# Nanobody design against a DUF6894 protein from Rhizobium rosettiformans

The surface covered by this nanobody combines a long loop, neighboring strand residues and one face of a helix. It belongs to a DUF6894 domain-containing protein from Rhizobium rosettiformans, and it mixes hydrophobic side chains with charged ones.

Target sequence: MFYFDIRTEVCTIPDVEGIFMPTADHAIREAQLAARDMVIEAIMRETAIDGTTIEVRDEAGNIVEAVPLTSVIKFGHPHSASGT

Starting nanobody (VHH) sequence: QVQLQESGGGLVQAGGSLRLSCATSTHTFRTHDMAWFRQAPGKEREFVAVLRAKTGSTDYANSVKNRFTISRDNAKNTVYLQMNSLKPEDTAVYYCAAWEGRRFPLIAALFLNWGQGTQVTVSS

Folding the sequences together gives this model.
């Protein structure tokens, strides 16, 4: 079981349900995908992206990864014809 | 647009009890997780309790477990916070909060809907 807490400049919103994921790497990948969704929503609503961070916690309460929303933004966007 | 109307704050002696209320629309009540946060002067706003829209499950901050109870009245679209055995350190402005009840509380971080807050003061 992994938990995805949301830390903002105002508060931390705990994930009290959690979700089963086979590994920490799966949980971290999911947090990165969720951060992308939050960035997209912020853009669509013209909302500033503050210091919001997704904190991935295991069942023991250890933070296995922190995913700031800004960490999923890559500058120099590839166009459809471009590779890495 | 989410509208949250808090009530029930006031002055109470230590060891006393108080019940806060947060009323909202039928749509919000059915689709949003609802929570209480509190903020003491000079401190960050902290989580107190949450009630999930879909499951009705609840959870609490460790500092208030066994003293506070979050509940709901579906007929009134109202969430309550029953606060028992109050201590001076419970003195704060209490905020009702709501966010869309998604699997992750992700949208809540950007679009948290707050009430205006209600003052709770616990005298010793």

All structures here are predicted, and every change in binding is calculated from them rather than measured. Residues are numbered sequentially along each chain, not by an antibody scheme. Each candidate makes substitutions in the working design, the best binder so far.

## 1. Positions 59, 106 and 107

Asp59 to Trp in CDR2, with Leu106 to Gly and Ile107 to Phe in CDR3, raises predicted affinity. The starting nanobody has no reliable placement on the target, but now Trp59 rests on target Val16 and Glu17, Phe107 meets target Asp37 and Met38, and Gly106 grazes target Ile6 and Met38. The rings plausibly supply broad packing surfaces, though no substitution can be credited alone. All three enter the working design.

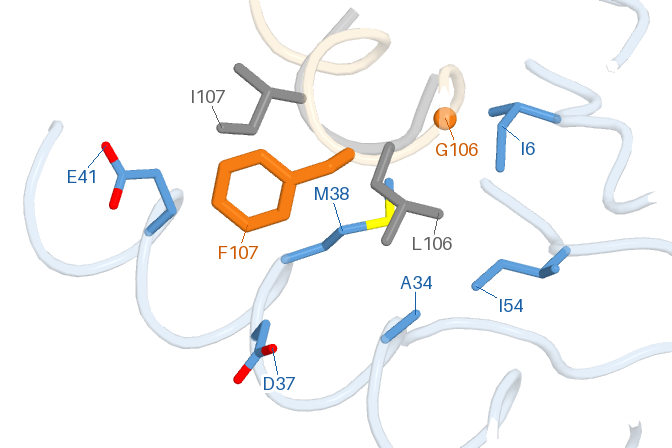
Ile107 to Phe and Leu106 to Gly near target Ile6, Asp37 and Met38, with old side chains gray, new ones orange and target residues blue. The close-ups each come from a single predicted structure, whose polar contacts are dashed; the discussion ignores those that don't recur across predictions.

## 2. Positions 104 and 112

With Phe104 to Ser and Leu112 to Arg, predicted binding is far weaker. Phe104 had covered target Phe4 and Ala34, and Leu112 target Ile13, whereas this candidate cannot be placed reliably. Polar side chains probably suit these hydrophobic partners poorly.

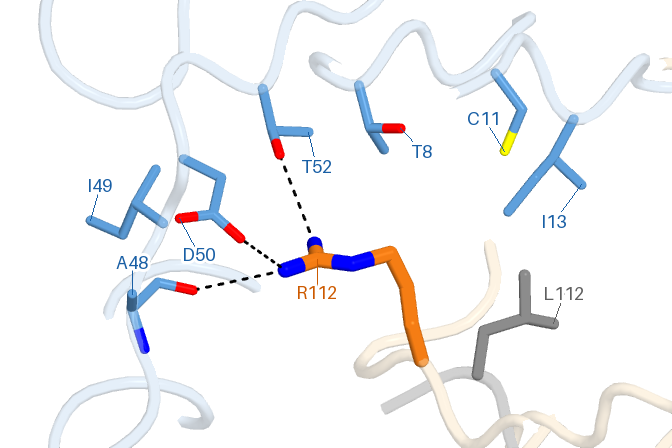
Leu112 to Arg near target Thr8, Cys11 and Ile13.

## 3. Positions 100, 103 and 109

The calculation strongly disfavors Glu100 to Arg, Arg103 to Phe and Ala109 to Leu. In the working design, these positions respectively brush target Arg45 and lie against target Ile19 and Ile6. Charge repulsion at 100 or crowding at 109 is possible, but the candidate yields no dependable pose to check.

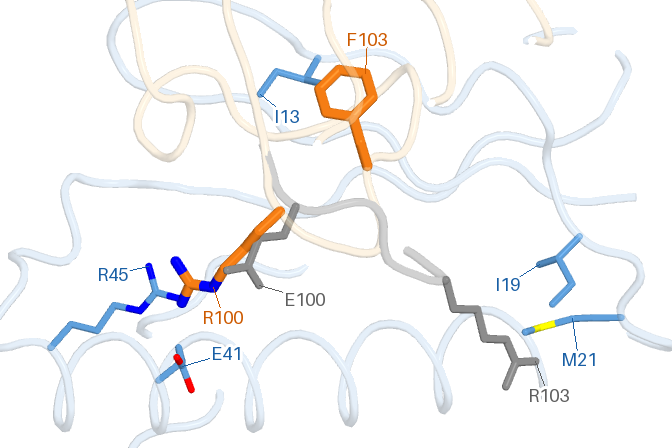
Glu100 to Arg and Arg103 to Phe, overlaid on the earlier pose, near target Ile19, Glu41 and Arg45.

## 4. Positions 59 and 107

Predicted affinity falls with Trp59 to Asp and Phe107 to Leu. Asp59 keeps target Val16 but loses Glu17, whose charge may repel it. Leu107 gives up target Asp37 and Met38 without finding a stable partner. A backbone hydrogen bond between binder Arg45 and target Val10 also disappears.

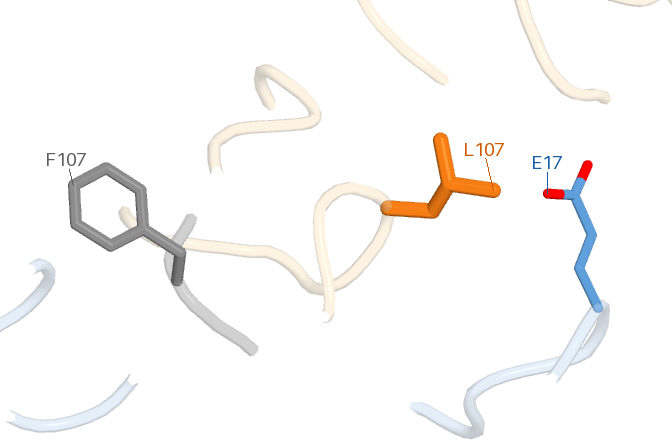
Phe107 to Leu, with the old binder overlaid on the new pose and target Glu17 drawn.

## 5. Positions 107 and 111

Phe107 to Tyr with Phe111 to Leu leaves predicted binding about unchanged. Tyr107 retains target Asp37 and Met38 and adds Ala34, while the smaller Leu111 retains target Glu41 and Arg45 but loses Ala42 and Thr47. The effects may cancel or both be small, and neither substitution is kept.

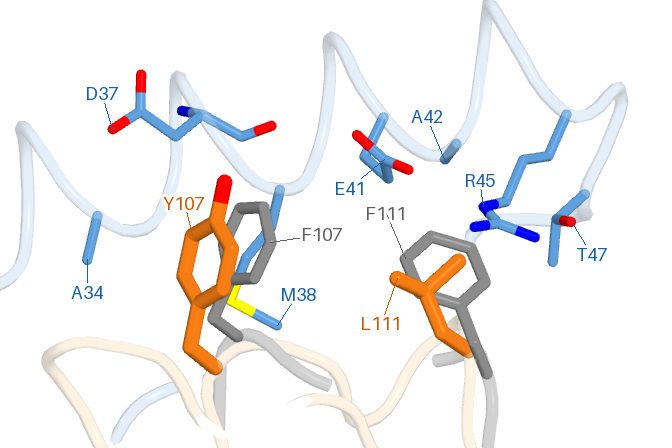
Phe107 to Tyr and Phe111 to Leu beside target Ala34, Met38, Glu41 and Arg45.

## 6. Positions 104 and 110

The calculation is roughly indifferent to Phe104 to Pro with Leu110 to Phe. Pro104 loses target Phe4 and Ala34, while Phe110 adds target Met38, Ala42 and Leu69 to leucine's contact with Thr52. New packing may offset the loss. The working design stands.

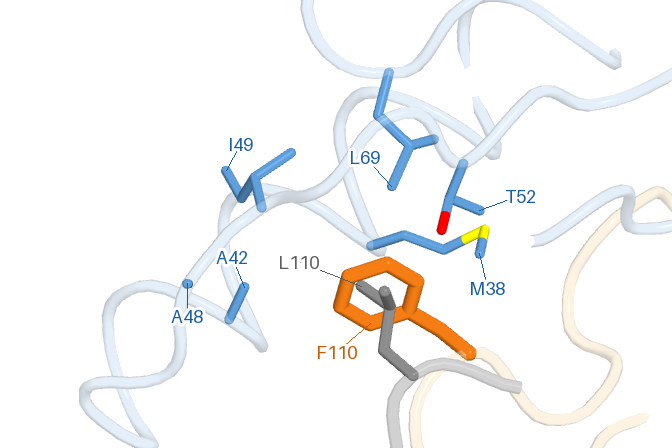
Leu110 to Phe among target Met38, Ala42, Thr52 and Leu69.

## 7. Positions 103 and 106

Arg103 to Trp and Gly106 to Leu weaken predicted binding. Arginine had leaned on target Ile19, but tryptophan finds no lasting contact. Leu106 reaches target Ala34 and Met38, and binder Ala108 replaces Leu112 against target Ile13. The added bulk may rearrange CDR3 at a cost that outweighs the new packing.

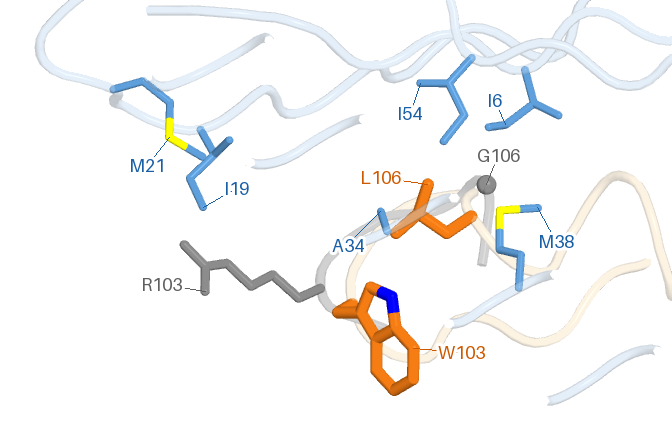
Gly106 to Leu and Arg103 to Trp near target Ile19, Ala34 and Met38.

## 8. Positions 50, 52 and 104

Combining Val50 to Pro, Arg52 to Val and Phe104 to Met makes predicted affinity fall sharply. No trustworthy pose remains. Previously, Val50 touched target Val16, Arg52 formed a salt bridge with target Glu17, and Phe104 met target Phe4 and Ala34. Proline lacks a backbone amide hydrogen and could disturb the nanobody's strand, but its effect is not isolated.

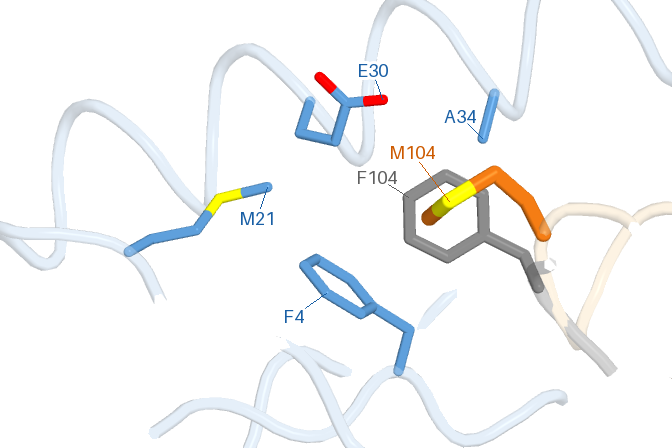
Phe104 to Met near target Phe4, Met21, Glu30 and Ala34.

## 9. Positions 52 and 111

Arg52 to Leu with Phe111 to Pro is favored by the calculation. Leu52 trades the salt bridge to target Glu17 for packing against Val16 and Glu17. Pro111 keeps only target Arg45, Phe107 gains target Ala34, and the backbone bond to target Val10 is lost. Better cover for the target's hydrophobic Val16 or a stiffer CDR3 could explain the gain. Both substitutions carry forward.

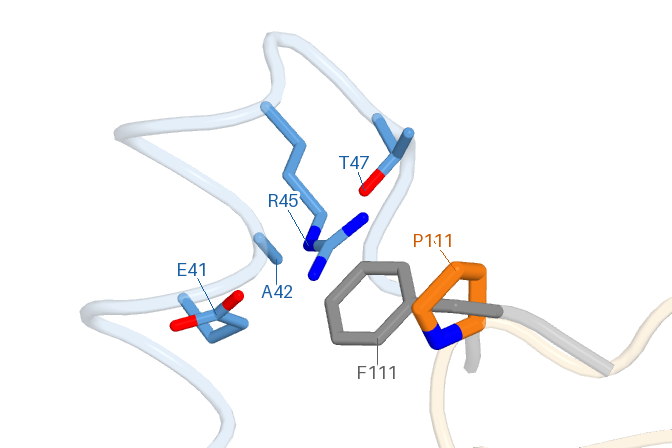
Phe111 to Pro beside target Glu41, Ala42, Arg45 and Thr47.

## 10. Positions 50, 52 and 107

Predicted binding is much weaker with Val50 to Asn, Leu52 to Arg and Phe107 to Lys. Target Val16 loses most of its contact with positions 50 and 52, and position 107 moves from target Ala34 to Phe4 and Asp15. Binder Arg52, Lys107 and Arg103 form salt bridges with target Glu17, Asp15 and Asp37, respectively. These apparently cannot repay the lost packing and the cost of removing water from charges.

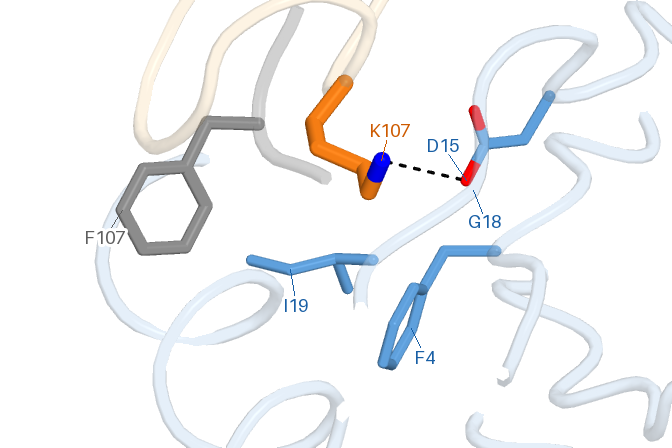
Phe107 to Lys near target Phe4 and Asp15, with the old binder overlaid on the new pose.

## 11. Positions 102 and 104

With Arg102 to Gly and Phe104 to His, predicted affinity rises. Gly102 gives up a salt bridge to target Asp15. Phe104 by now only skims target Met21 and Glu30, whereas His104 lies against target Phe4 and Ile19 and hydrogen-bonds to Asp15. A polar ring seems well matched to this mixed patch. Binder Arg103 also gains packing with target Glu30 and Leu33 and a salt bridge to Glu30. This becomes the working design.

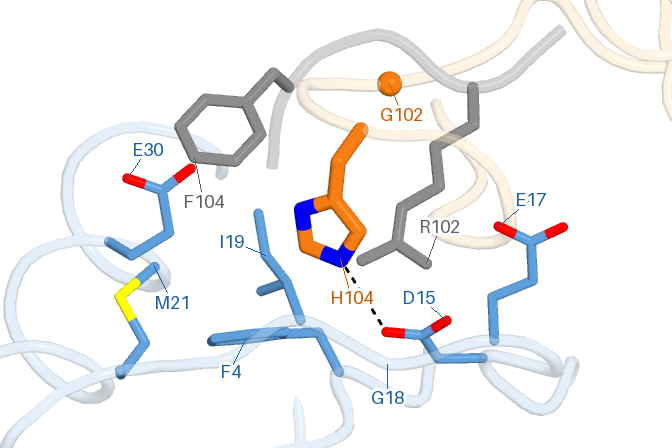
Phe104 to His and Arg102 to Gly near target Phe4, Asp15, Ile19 and Glu30.

## 12. Positions 59 and 107

Trp59 to Asp with Phe107 to Tyr is heavily disfavored by the calculation. Phe107 now nestles among target Phe4, Ile6, Ala34 and Ile54, of which tyrosine keeps only Ala34. Asp59 loses target Glu17, and His104 loses target Phe4 and Asp15. Tyrosine was tolerated in candidate 5, so its hydroxyl may fit this more hydrophobic setting less well, or Asp59 may account for much of the drop.

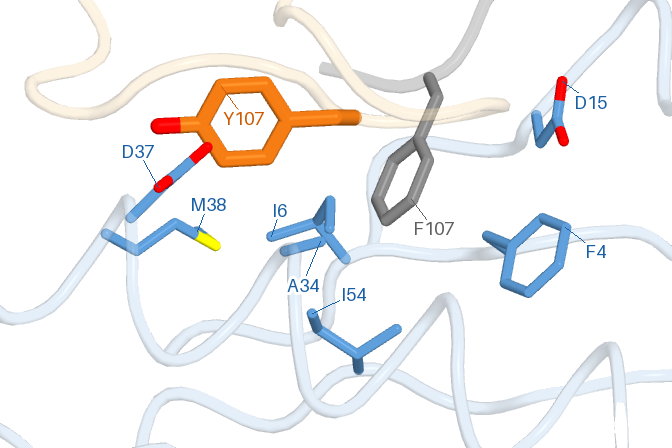
Phe107 to Tyr among target Phe4, Ile6, Ala34 and Ile54.

## 13. Positions 55, 101 and 109

Thr55 to Ser, Gly101 to Ala and Ala109 to Ser strengthen predicted binding. Their own contacts do not explain why: position 55 still grazes target Glu17, 109 still grazes target Ile6 and Met38, and 101 has no regular partner. Binder Gly106 gains a backbone hydrogen bond with target Val16, suggesting a subtle change in loop shape. All three are kept.

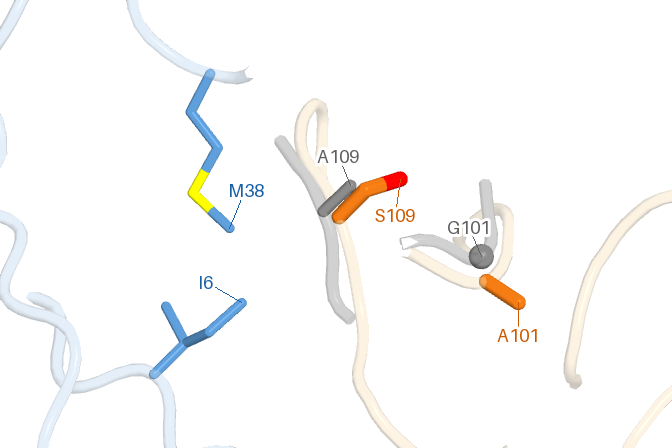
Ala109 to Ser and Gly101 to Ala, with target Ile6 and Met38.

## 14. Positions 50, 103 and 107

Predicted affinity falls steeply with Val50 to Ser, Arg103 to Lys and Phe107 to Ser. Arg103 had run along the target helix, forming salt bridges with Glu30 and Asp37, but lysine hardly reaches Asp37 despite its similar charge. Ser107 loses target Phe4, Ile6 and Ile54, Ser50 scarcely meets target Val16, and the pose shifts. The serines are probably too small and polar for these sites.

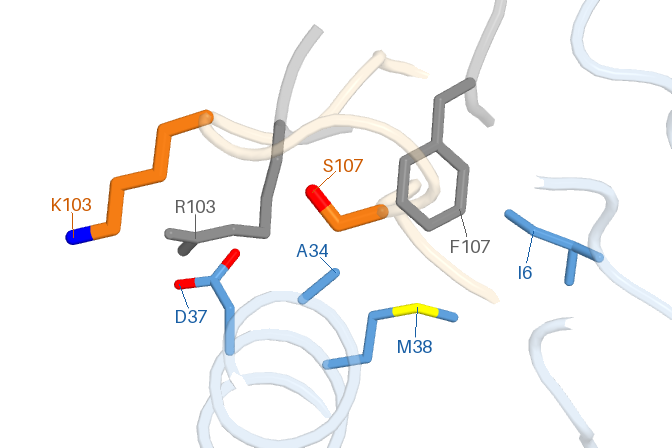
Phe107 to Ser and Arg103 to Lys near target Ala34, Asp37 and Met38, with the old binder overlaid on the new pose.

## 15. Positions 57 and 106

Ser57 to Met and Gly106 to Ala give far weaker predicted binding. Met57 loses a faint contact with target Glu17. Ala106 touches target Phe4 but forfeits the backbone bond to Val16, and Arg103 parts from target Glu30. Even a methyl group may obstruct the close backbone approach that glycine permits.

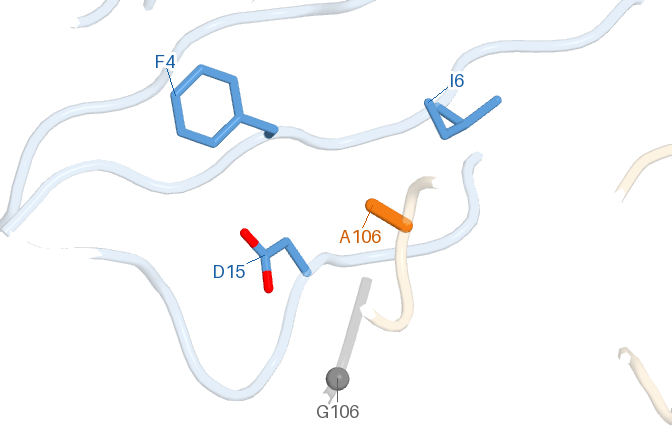
Gly106 to Ala near target Phe4, Ile6 and Asp15, with the old binder overlaid on the new pose.

## 16. Positions 59, 104 and 112

The calculation strongly disfavors Trp59 to Pro, His104 to Phe and Leu112 to Phe. Phe104 adds target Met21 and Glu30 but cannot hydrogen-bond to Asp15, and Phe112 adds target Ile6 and Thr8. Meanwhile, Pro59 loses target Glu17 and Gly106 loses its bond to target Val16. Wider packing appears not to replace these interactions.

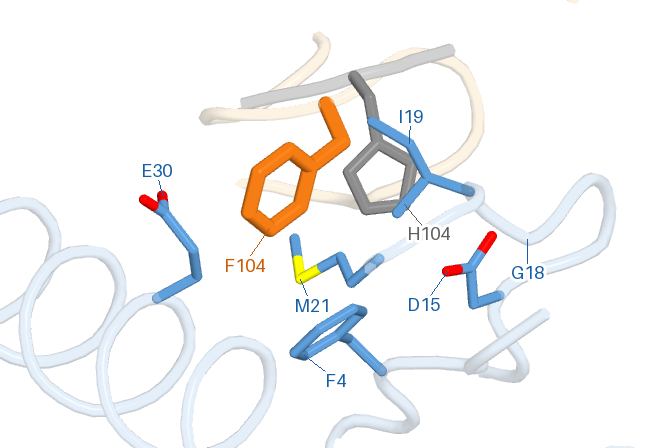
His104 to Phe near target Phe4, Asp15, Ile19 and Met21.

## 17. Positions 59 and 107

Trp59 to Asp and Phe107 to Tyr, applied to the updated working design, lower predicted affinity greatly. Tyr107 hydrogen-bonds to target Glu30 but leaves Ile6, Met38 and Ile54, as though its hydroxyl draws the ring out of the hydrophobic patch. As in candidate 12, Asp59 loses target Glu17 and His104 loses target Phe4 and Asp15.

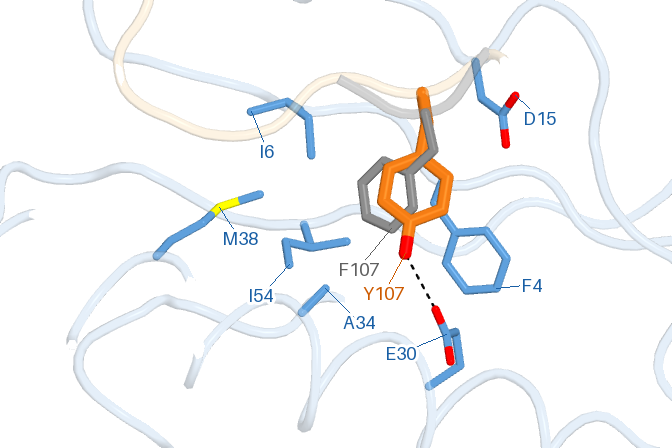
Phe107 to Tyr with target Phe4, Ile6, Glu30, Met38 and Ile54.

## 18. Positions 103 and 107

With Arg103 to Ile and Phe107 to Val, predicted binding is much weaker. Ile103 touches target Asp37 but cannot form arginine's salt bridges, and Val107 retains only target Phe4. The hydrogen bonds from His104 to target Asp15 and from Gly106 to target Val16 also vanish. These short, branched side chains probably lack the necessary reach.

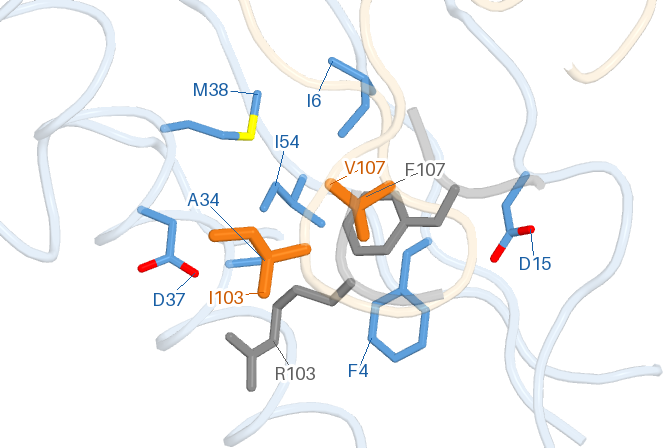
Phe107 to Val and Arg103 to Ile near target Phe4, Ala34, Asp37 and Ile54.

## 19. Positions 52, 59 and 104

Leu52 to Met, Trp59 to Glu and His104 to Ser produce a large fall in predicted affinity. Met52 and Glu59 keep target Val16 but lose Glu17. Ser104 loses target Phe4 and Asp15 and only brushes Ile19. New polar links, from binder Ser55 to target Glu17 and binder Glu100 to target Arg45, seem insufficient to compensate.

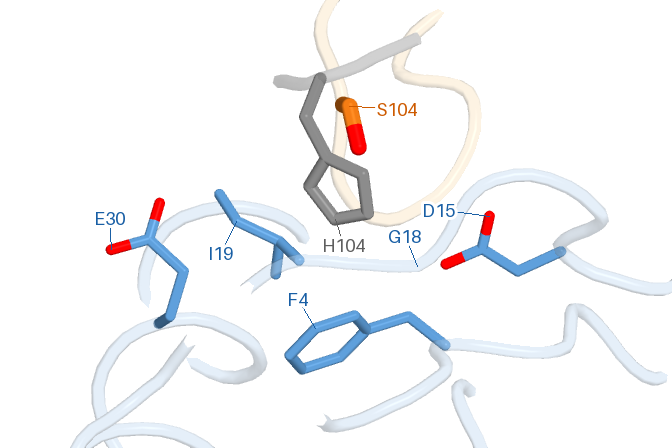
His104 to Ser near target Phe4, Asp15 and Ile19.

## The resulting design and what the target wants

Candidate 13 is the best overall, with far stronger predicted binding than the start and a confidently modelled interface. It carries Leu52, Ser55 and Trp59 in CDR2, and Ala101, Gly102, His104, Gly106, Phe107, Ser109 and Pro111 in CDR3.

Final sequence: QVQLQESGGGLVQAGGSLRLSCATSTHTFRTHDMAWFRQAPGKEREFVAVLLAKSGSTWYANSVKNRFTISRDNAKNTVYLQMNSLKPEDTAVYYCAAWEAGRHPGFASLPLNWGQGTQVTVSS

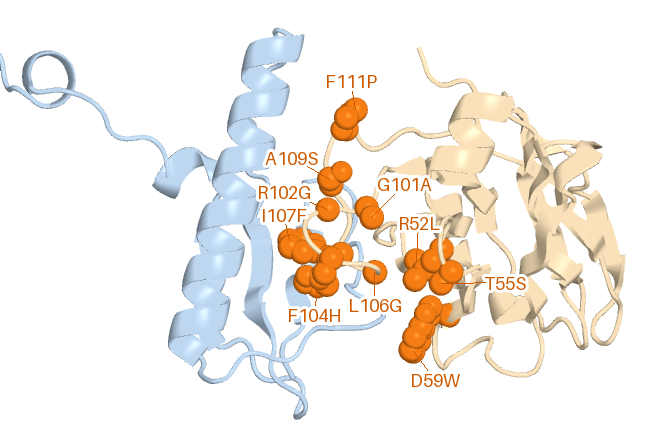
The final complex, with the target pale blue, the binder pale orange and side chains that differ from the start as orange spheres.

Because substitutions always come in groups, preferences at single positions are inferences. In CDR3, the predictions favor a nonpolar ring at 107, against target Phe4, Ile6, Ala34, Met38 and Ile54. They favor histidine at 104, which both packs and hydrogen-bonds to target Asp15, glycine at 106 for backbone pairing with target Val16, and arginine at 103 to span target Glu30 and Asp37.

Along the target loop, the predictions favor hydrophobic cover. Binder Val50, Leu52 and Trp59 surround target Val16, while Phe37, Trp99 and Leu112 meet target Ile13. The unchanged framework also supplies a salt bridge from Glu44 to target Arg7 and a backbone bond from Arg45 to target Val10.

The predictions disfavor candidates with acids at 59, polar residues or proline at 50, larger residues at 106, or small or charged residues at 107, as well as those with Tyr107 once that ring sits in the hydrophobic patch. An extra salt bridge or a bulkier side chain is unlikely to raise predicted affinity if it displaces this packing or the hydrogen bonds beside it.